# Nanobody design against bacterial 8-oxo-dGTP diphosphatase

Target, bacterial 8-oxo-dGTP diphosphatase: MKPTLNVVAGIIWRNEHYLAVERPEGANMAGWWEFPGGKIEESETAEQALVRELQEELGITPQKFSFWQEVSHIYDDFTVQLHFYHVREFSGEVQALEQQKMEWIDPNHTVSLPFLPADIPIVEALHL

Starting nanobody, numbered sequentially along the chain: QVQLQESGGGLVQAGGSLRLSCAASGTSDIIEYMGWYRQAPGKERELVAGIHNYGSTVYADSVKGRFTISRDNAKNTVYLQMNSLKPEDTAVYYCAVAKSIAPRGIPVTDYWGQGTQVTVSS

Predicted structure:
């Protein structure tokens, strides 16, 4: 049985737009887009991981956020469980602390960015 | 192990065209991502174009309208048609593939070709 890795992802809202980030130049699969987040460590809850990852990547602290849904995706060596949270309020100013490109996406428009396959159902579910 | 065979590079005058190909072998698994990157001397490697197995594509702004990526899933081969070439397109072009694209922080093996030189003279 393949090991399961737990990942948290934030759907970060501002002015009825949500934030997407691009995998940076030099990174594995550079140029593809995803939701901010990262791996849930053994010693933390999904919510703790969400706060930590968003502080590290974007310099923000989520203040009003809630679990939305879980999505699984199977890879060669492991299965990934993605835990998606809506982040409706946060403190701090969004910064590209990893020098990543960022876009605020209007859910009323067709998304043309090449999202990771695991994120596509989420992008589609967010489309108005 | 996935092995990549690139072809199609060379010397061309500005305004000309080249077609790059890259065939992947050594796996019966579906290859979700295939793409082309380039690196000019003294610069970082940059994405040129990428294509997913269900057909969605991405292009660097500097090549939109001039380059077209396509793939033949039966042959596990990705192509880059490069038209209206400029001296600024001079670089080593690398084919890259991944069986899967994973969220950040999750290690995924990707495979790279040896690179093929494209030189565009003025």
């Amino acid at each position: 049985m393949k090991p399961t890795l737990n990942v948290v992802a934030g759907i970060i809202w501002r002015n009825e737009h949500y934030l997407a980030v691009e995998r940076p130049e030099g990174a594995n699969m550079a140029g593809w887009w995803e939701f901010p987040g990262g791996k849930i460590e053994e010693s933390e809850t999904a919510e703790q991981a969400l706060v930590r990852e968003l502080q590290e990547e974007l310099g923000i602290t989520p203040q009003k956020f809630s679990f939305w849904q879980e999505v699984s995706h199977i890879y060669d060596d492991f299965t990934v469980q993605l835990h998606f949270y809506h982040v409706r309020e946060f403190s701090g100013e969004v910064q590209a602390l990893e020098q990543q490109k960022m876009e605020w996406i209007d859910p009323n428009h067709t998304v043309s960015l090449p999202f990771l396959p695991a994120d596509i159902p989420i992008v589609e579910a967010l489309h108005l | 192990q996935v092995q990549l065979q690139e072809s199609g590079g060379g010397l061309v005058q500005a305004g000309g065209s080249l077609r790059l190909s890259c065939a992947a072998s050594g796996t019966s698994d579906i290859i979700e991502y295939m793409g082309w990157y380039r690196q000019a001397p003294g610069k970082e490697r940059e994405l040129v174009a990428g294509i997913h197995n269900y057909g969605s594509t991405v292009y660097a702004d500097s090549v939109k309208g001039r380059f077209t990526i396509s793939r033949d899933n039966a042959k596990n081969t990705v192509y880059l048609q490069m038209n209206s070439l400029k001296p600024e397109d001079t670089a080593v072009y690398y084919c890259a593939v991944a069986k899967s694209i994973a969220p950040r922080g999750i290690p995924v093996t990707d495979y790279w070709g040896q690179g093929t030189q494209v030189t565009v003279s003025s």

All structures and binding outcomes here are computational predictions, and none was measured.

1. I101P/A102V was predicted to impair binding relative to the starting nanobody. In CDR3, I101 had rested against target M29, W32, L116 and P117, while the A102 backbone hydrogen-bonded to target R23. The candidate had no reliable docking, so neither mutation could be singled out.

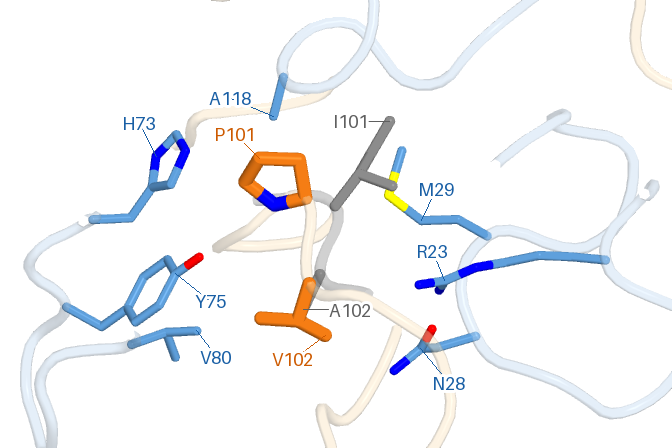
I101P/A102V near target R23, M29 and Y75, with old side chains gray, new ones orange and target residues blue. Each close-up shows one of several predicted models, with close polar atoms joined by dashes; the text goes by what most predictions agree on, which may be fewer bonds.

2. H52V/R104M left predicted affinity about unchanged, and the incumbent stayed. In CDR2, V52 kept the contact with target P117 and added W32. In CDR3, M104 gave up the arginine's salt bridges to target E57 and E98 but lay against V7, A9 and F35. Nonpolar contact may have offset the lost charge pairing.

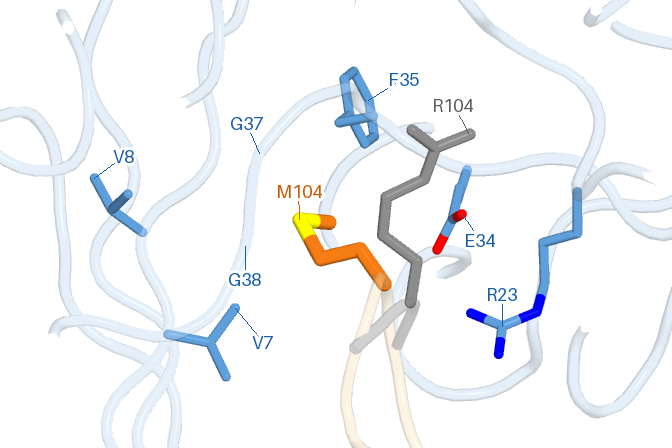
R104M near target V7, E34, F35 and G37.

3. With Y33V/K99W, predicted affinity fell. The mutations removed a CDR1 ring that covered target M29 and W32 and a CDR3 salt bridge to target D76. Either loss could have mattered, as the candidate could not be placed with confidence.

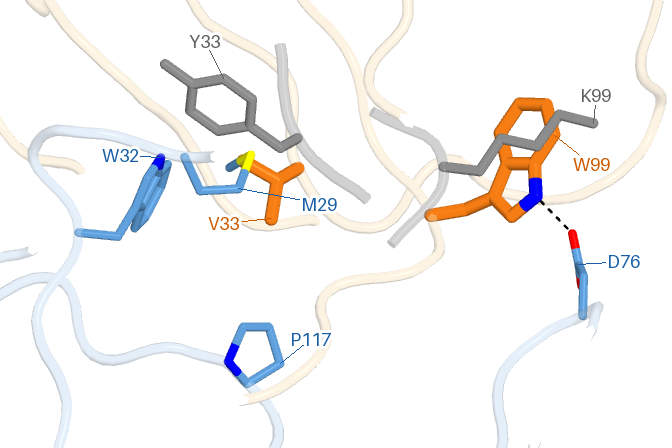
Y33V/K99W near target M29, W32 and D76.

4. I106R/D110S was predicted to bind worse. Binder I106 had occupied a hydrophobic patch of target L5, V7, F78 and V80, and D110 had hydrogen-bonded to target N28. No dependable complex emerged to show which change was responsible.

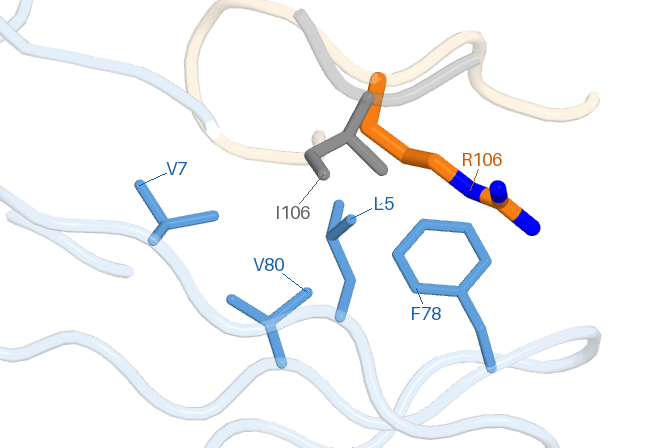
I106R near target L5, V7, F78 and V80.

5. H52L/I101P was predicted to improve binding and became the incumbent. L52 added target W32 to the histidine's P117 contact. P101 lost target W32 and L116 but held M29 and P117, and its neighbors A102 and P103 gained backbone hydrogen bonds to target N28 and R23, respectively. Proline may have favored a useful loop shape, which cast suspicion on A102V in the first candidate.

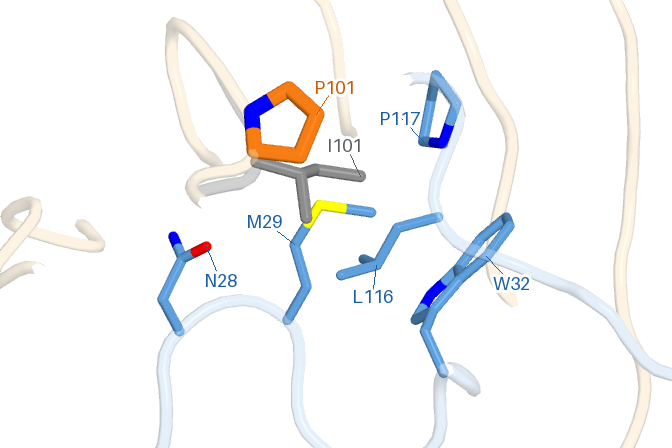
I101P near target M29, W32, L116 and P117.

6. Predicted affinity dropped sharply with E32M/P103D, and no credible pose remained. Binder E32 had made no consistent contact, whereas P103 had nestled against target V7, Y75 and V80. A carboxylate in that largely nonpolar site seemed the likelier problem.

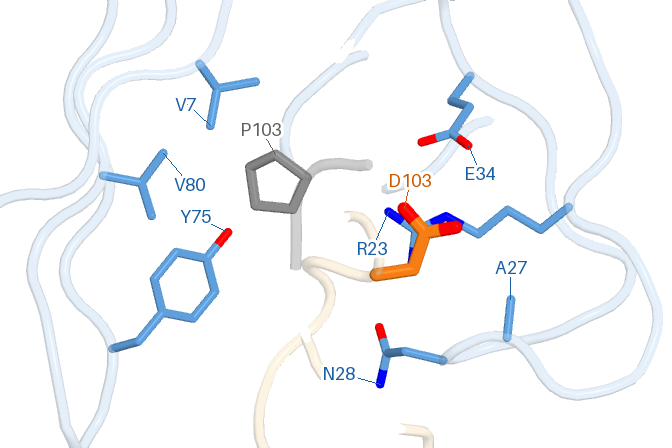
P103D, overlaid on the incumbent's pose, near target V7, Y75 and V80.

7. D29F/S56Y was predicted to bind much better and was carried forward. In CDR2, S56 had made no lasting contact, but Y56 reached target W32 and I120, plausibly extending the hydrophobic interface. F29 in CDR1 found no stable partner, though replacing the aspartate removed a likely repulsion from target D76. Binder K99 also gained a salt bridge to target D77.

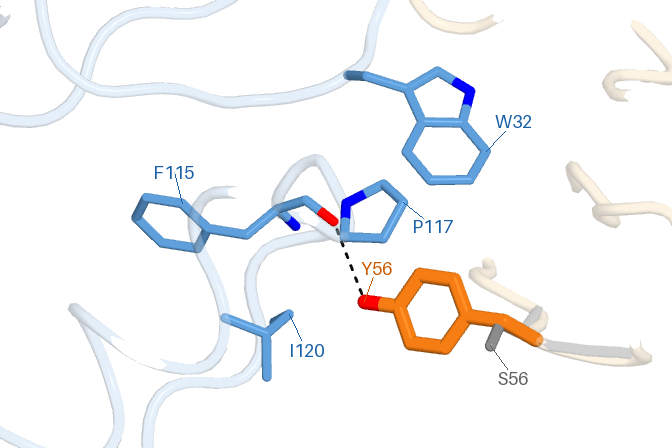
S56Y near target W32, F115, P117 and I120, with the earlier binder overlaid on the new pose.

8. Y56W/A102G was predicted to impair binding severely, leaving the docking uncertain. Tryptophan may have been too bulky for the tyrosine's place against target W32 and I120. Alternatively, glycine may have loosened the CDR3 backbone that bonded to target R23 and N28.

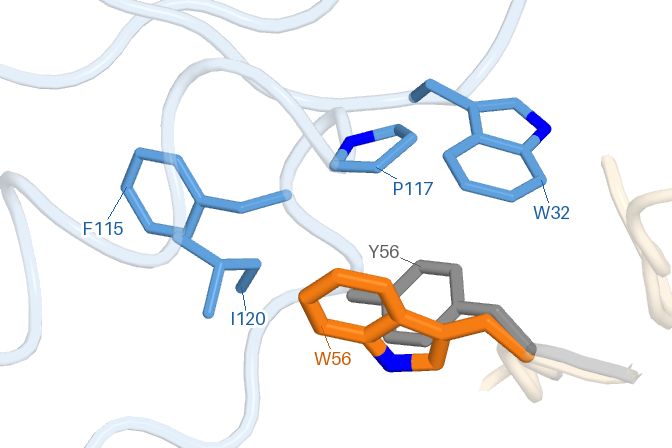
Y56W, overlaid on the incumbent's pose, near target W32, P117 and I120.

9. For L52W/A102V, predicted affinity fell steeply and the pose was unreliable. An indole may have crowded the spot where L52 met target P117. A102V again accompanied a loss, perhaps because it set a larger nonpolar group beside the hydrogen bonds to target R23 and N28.

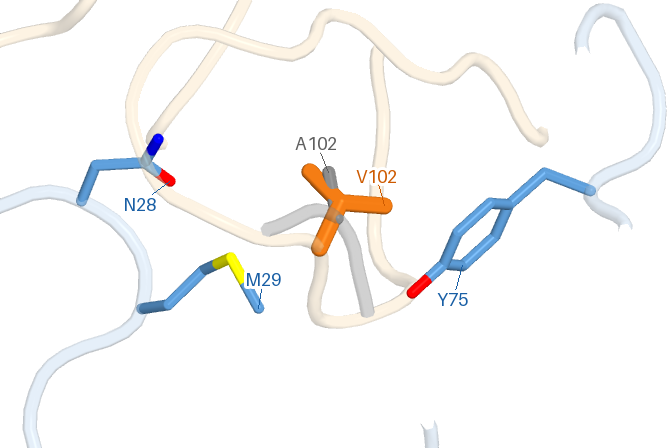
A102V near target N28, M29 and Y75.

10. R104N/G105W was predicted to bind far worse, with no trustworthy complex. Binder R104 had paired with target E34, E57 and E98, and G105 had only grazed target K39. Since the methionine candidate had tolerated losing the charge, asparagine's short reach or tryptophan's bulk seemed the better explanation.

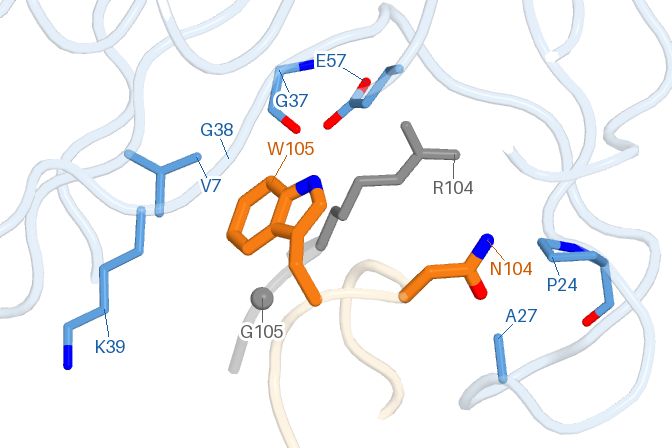
R104N/G105W, overlaid on the incumbent's pose, near target G37, K39 and E57.

11. G50V/D110N brought a large fall in predicted affinity and no convincing pose. G50 in CDR2 had just brushed target W32, perhaps leaving little room for valine. Binder D110 had hydrogen-bonded to target N28 and the M29 backbone, and asparagine might have been a poorer acceptor there.

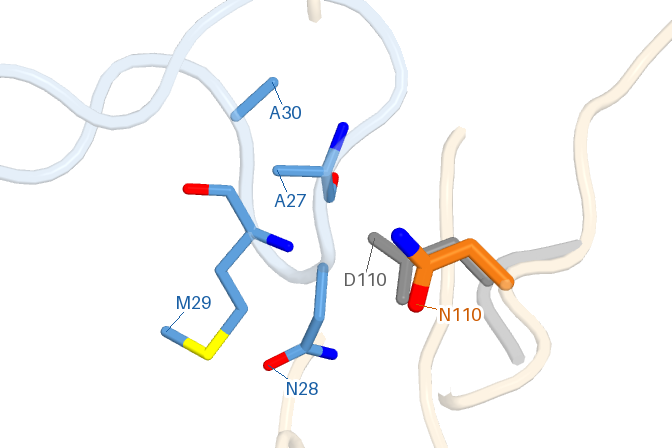
D110N, overlaid on the incumbent's pose, near target N28 and M29.

12. Y56V/P101L was predicted to impair binding. The shorter V56 kept target W32 but lost I120. L101 added contacts with target W32, L116 and P117, yet framework residues Y37 and R45 came away from target A30 and E25. The extra CDR3 packing apparently did not make up for losses elsewhere.

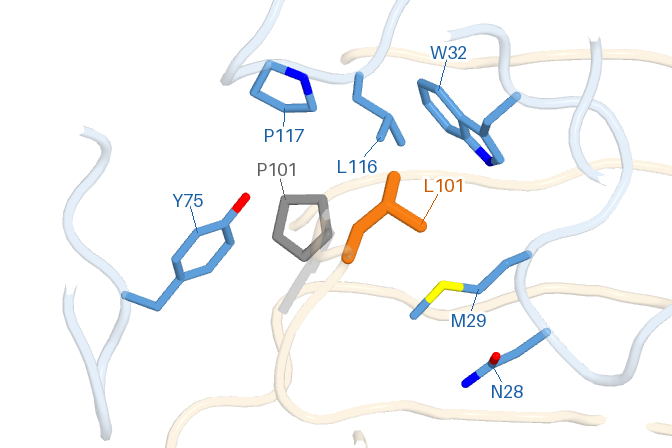
P101L near target M29, W32, L116 and P117.

13. Y56L/K99L was predicted to bind much worse. L56 lost target W32 and only skimmed I120, while L99 gave up the lysine's contact with target D76 and its salt bridge to D77. Both losses probably counted: leucine supplied neither a broad ring nor a positive charge.

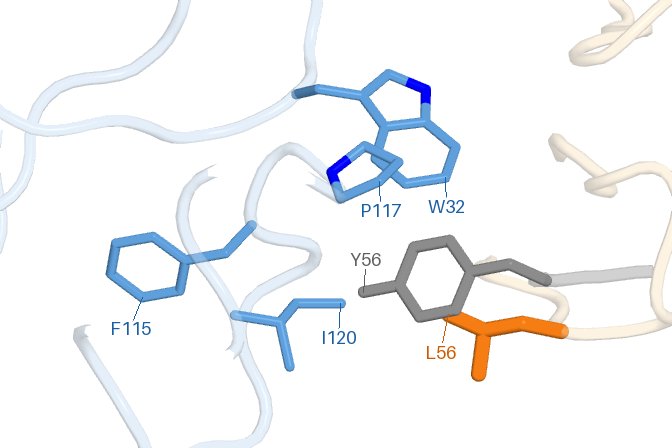
Y56L near target W32, P117 and I120.

14. With A102T/I106E, predicted affinity rose greatly, and this candidate replaced the incumbent. T102 kept the backbone bonds to target R23 and N28 and added a side-chain hydrogen bond to N28, which the similarly sized valine could not have offered. Binder E32 also engaged target Y75 and the D76 backbone. E106, however, left the target's L5, V7 and F78 and made only glancing contact with K39, so the contacts explained the size of the gain only in part.

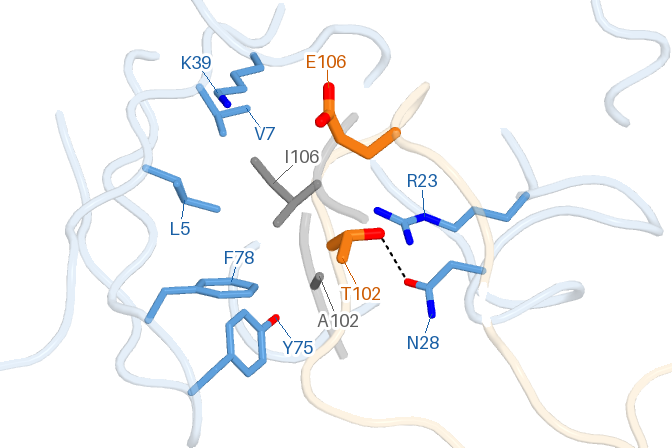
A102T/I106E near target L5, V7, R23, N28 and K39.

15. N53H/Y54W was predicted to bind worse. In CDR2, N53 had hydrogen-bonded to target D76 and Y54 to target H73. H53 found no consistent partner, W54 lay against target P117 instead, and binder E32 lost its hold on D76. Trading these polar contacts for packing seemed unfavorable.

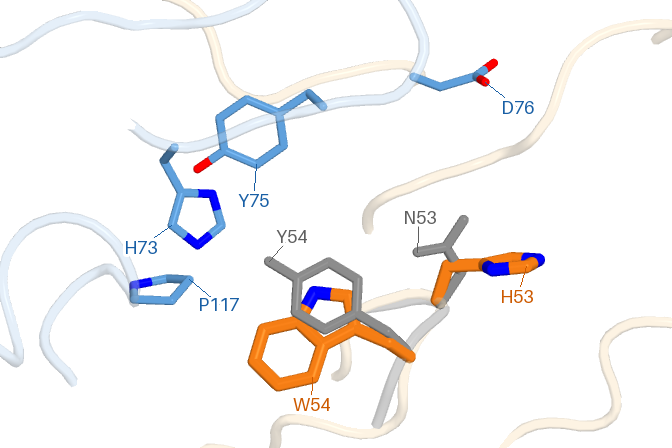
N53H/Y54W near target H73, D76 and P117.

16. P101L/R104L was predicted to impair binding heavily, and no pose was well supported. P101 had rested on target M29 and Y75, and R104 had bonded to the target's E22 backbone and to E34, E57 and E98. P101L had docked in an earlier candidate, pointing tentatively to branched, uncharged leucine at 104 as a poor fit for that acidic site.

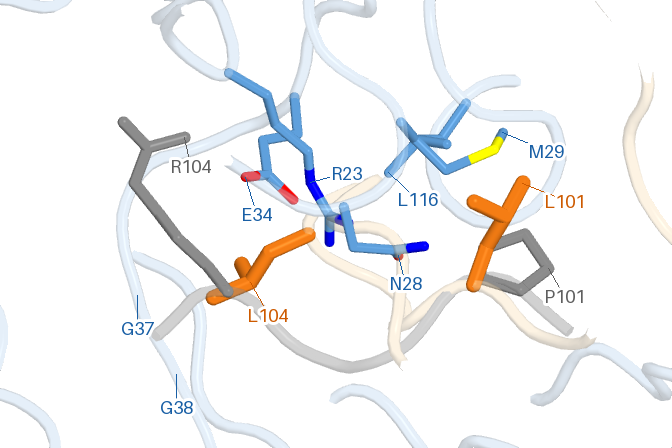
P101L/R104L, overlaid on the incumbent's pose, near target R23, M29 and E34.

The best design was candidate 14, carrying D29F/H52L/S56Y/I101P/A102T/I106E. It had a confidently modelled interface and was predicted to bind far better than the start.

Final sequence: QVQLQESGGGLVQAGGSLRLSCAASGTSFIIEYMGWYRQAPGKERELVAGILNYGYTVYADSVKGRFTISRDNAKNTVYLQMNSLKPEDTAVYYCAVAKSPTPRGEPVTDYWGQGTQVTVSS

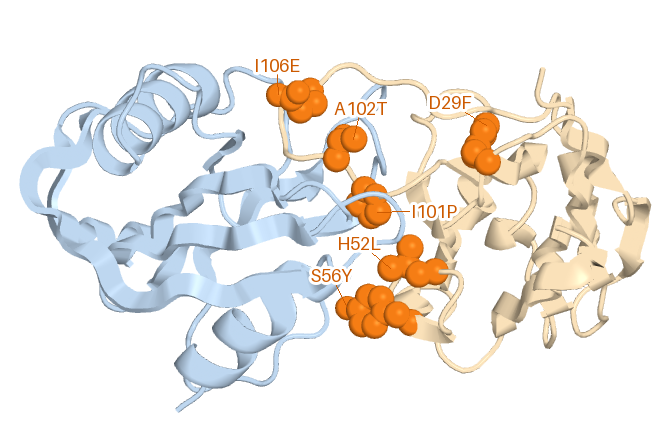
The whole final complex, with the target pale blue, the binder pale orange and side chains that differ from the start as orange spheres.

Mutations came in pairs, so preferences at single positions remained inferences. Against the target's hydrophobic surface of M29, W32, P117 and I120, the predictions favored binder Y33, a moderate aliphatic residue at 52 and tyrosine at 56, whose ring packed there while it also hydrogen-bonded to the target F115 backbone. In CDR3 they favored prolines at 101 and 103, with T102 and D110 bonding to target N28. Arginine at 104 suited target E34, E57 and E98, although long, flexible methionine appeared tolerable. Binder N53 and Y54 supplied hydrogen bonds to target D76 and H73, and framework Y37 and R45 held target A30 and E25. Position 106 did not need to be hydrophobic.

The predictions argued against an acid at binder 29 or 103, added bulk at 50 or 105, tryptophan at 52, 54 or 56, aliphatic residues at 56, valine or glycine at 102, asparagine or leucine at 104, and replacing K99 or D110.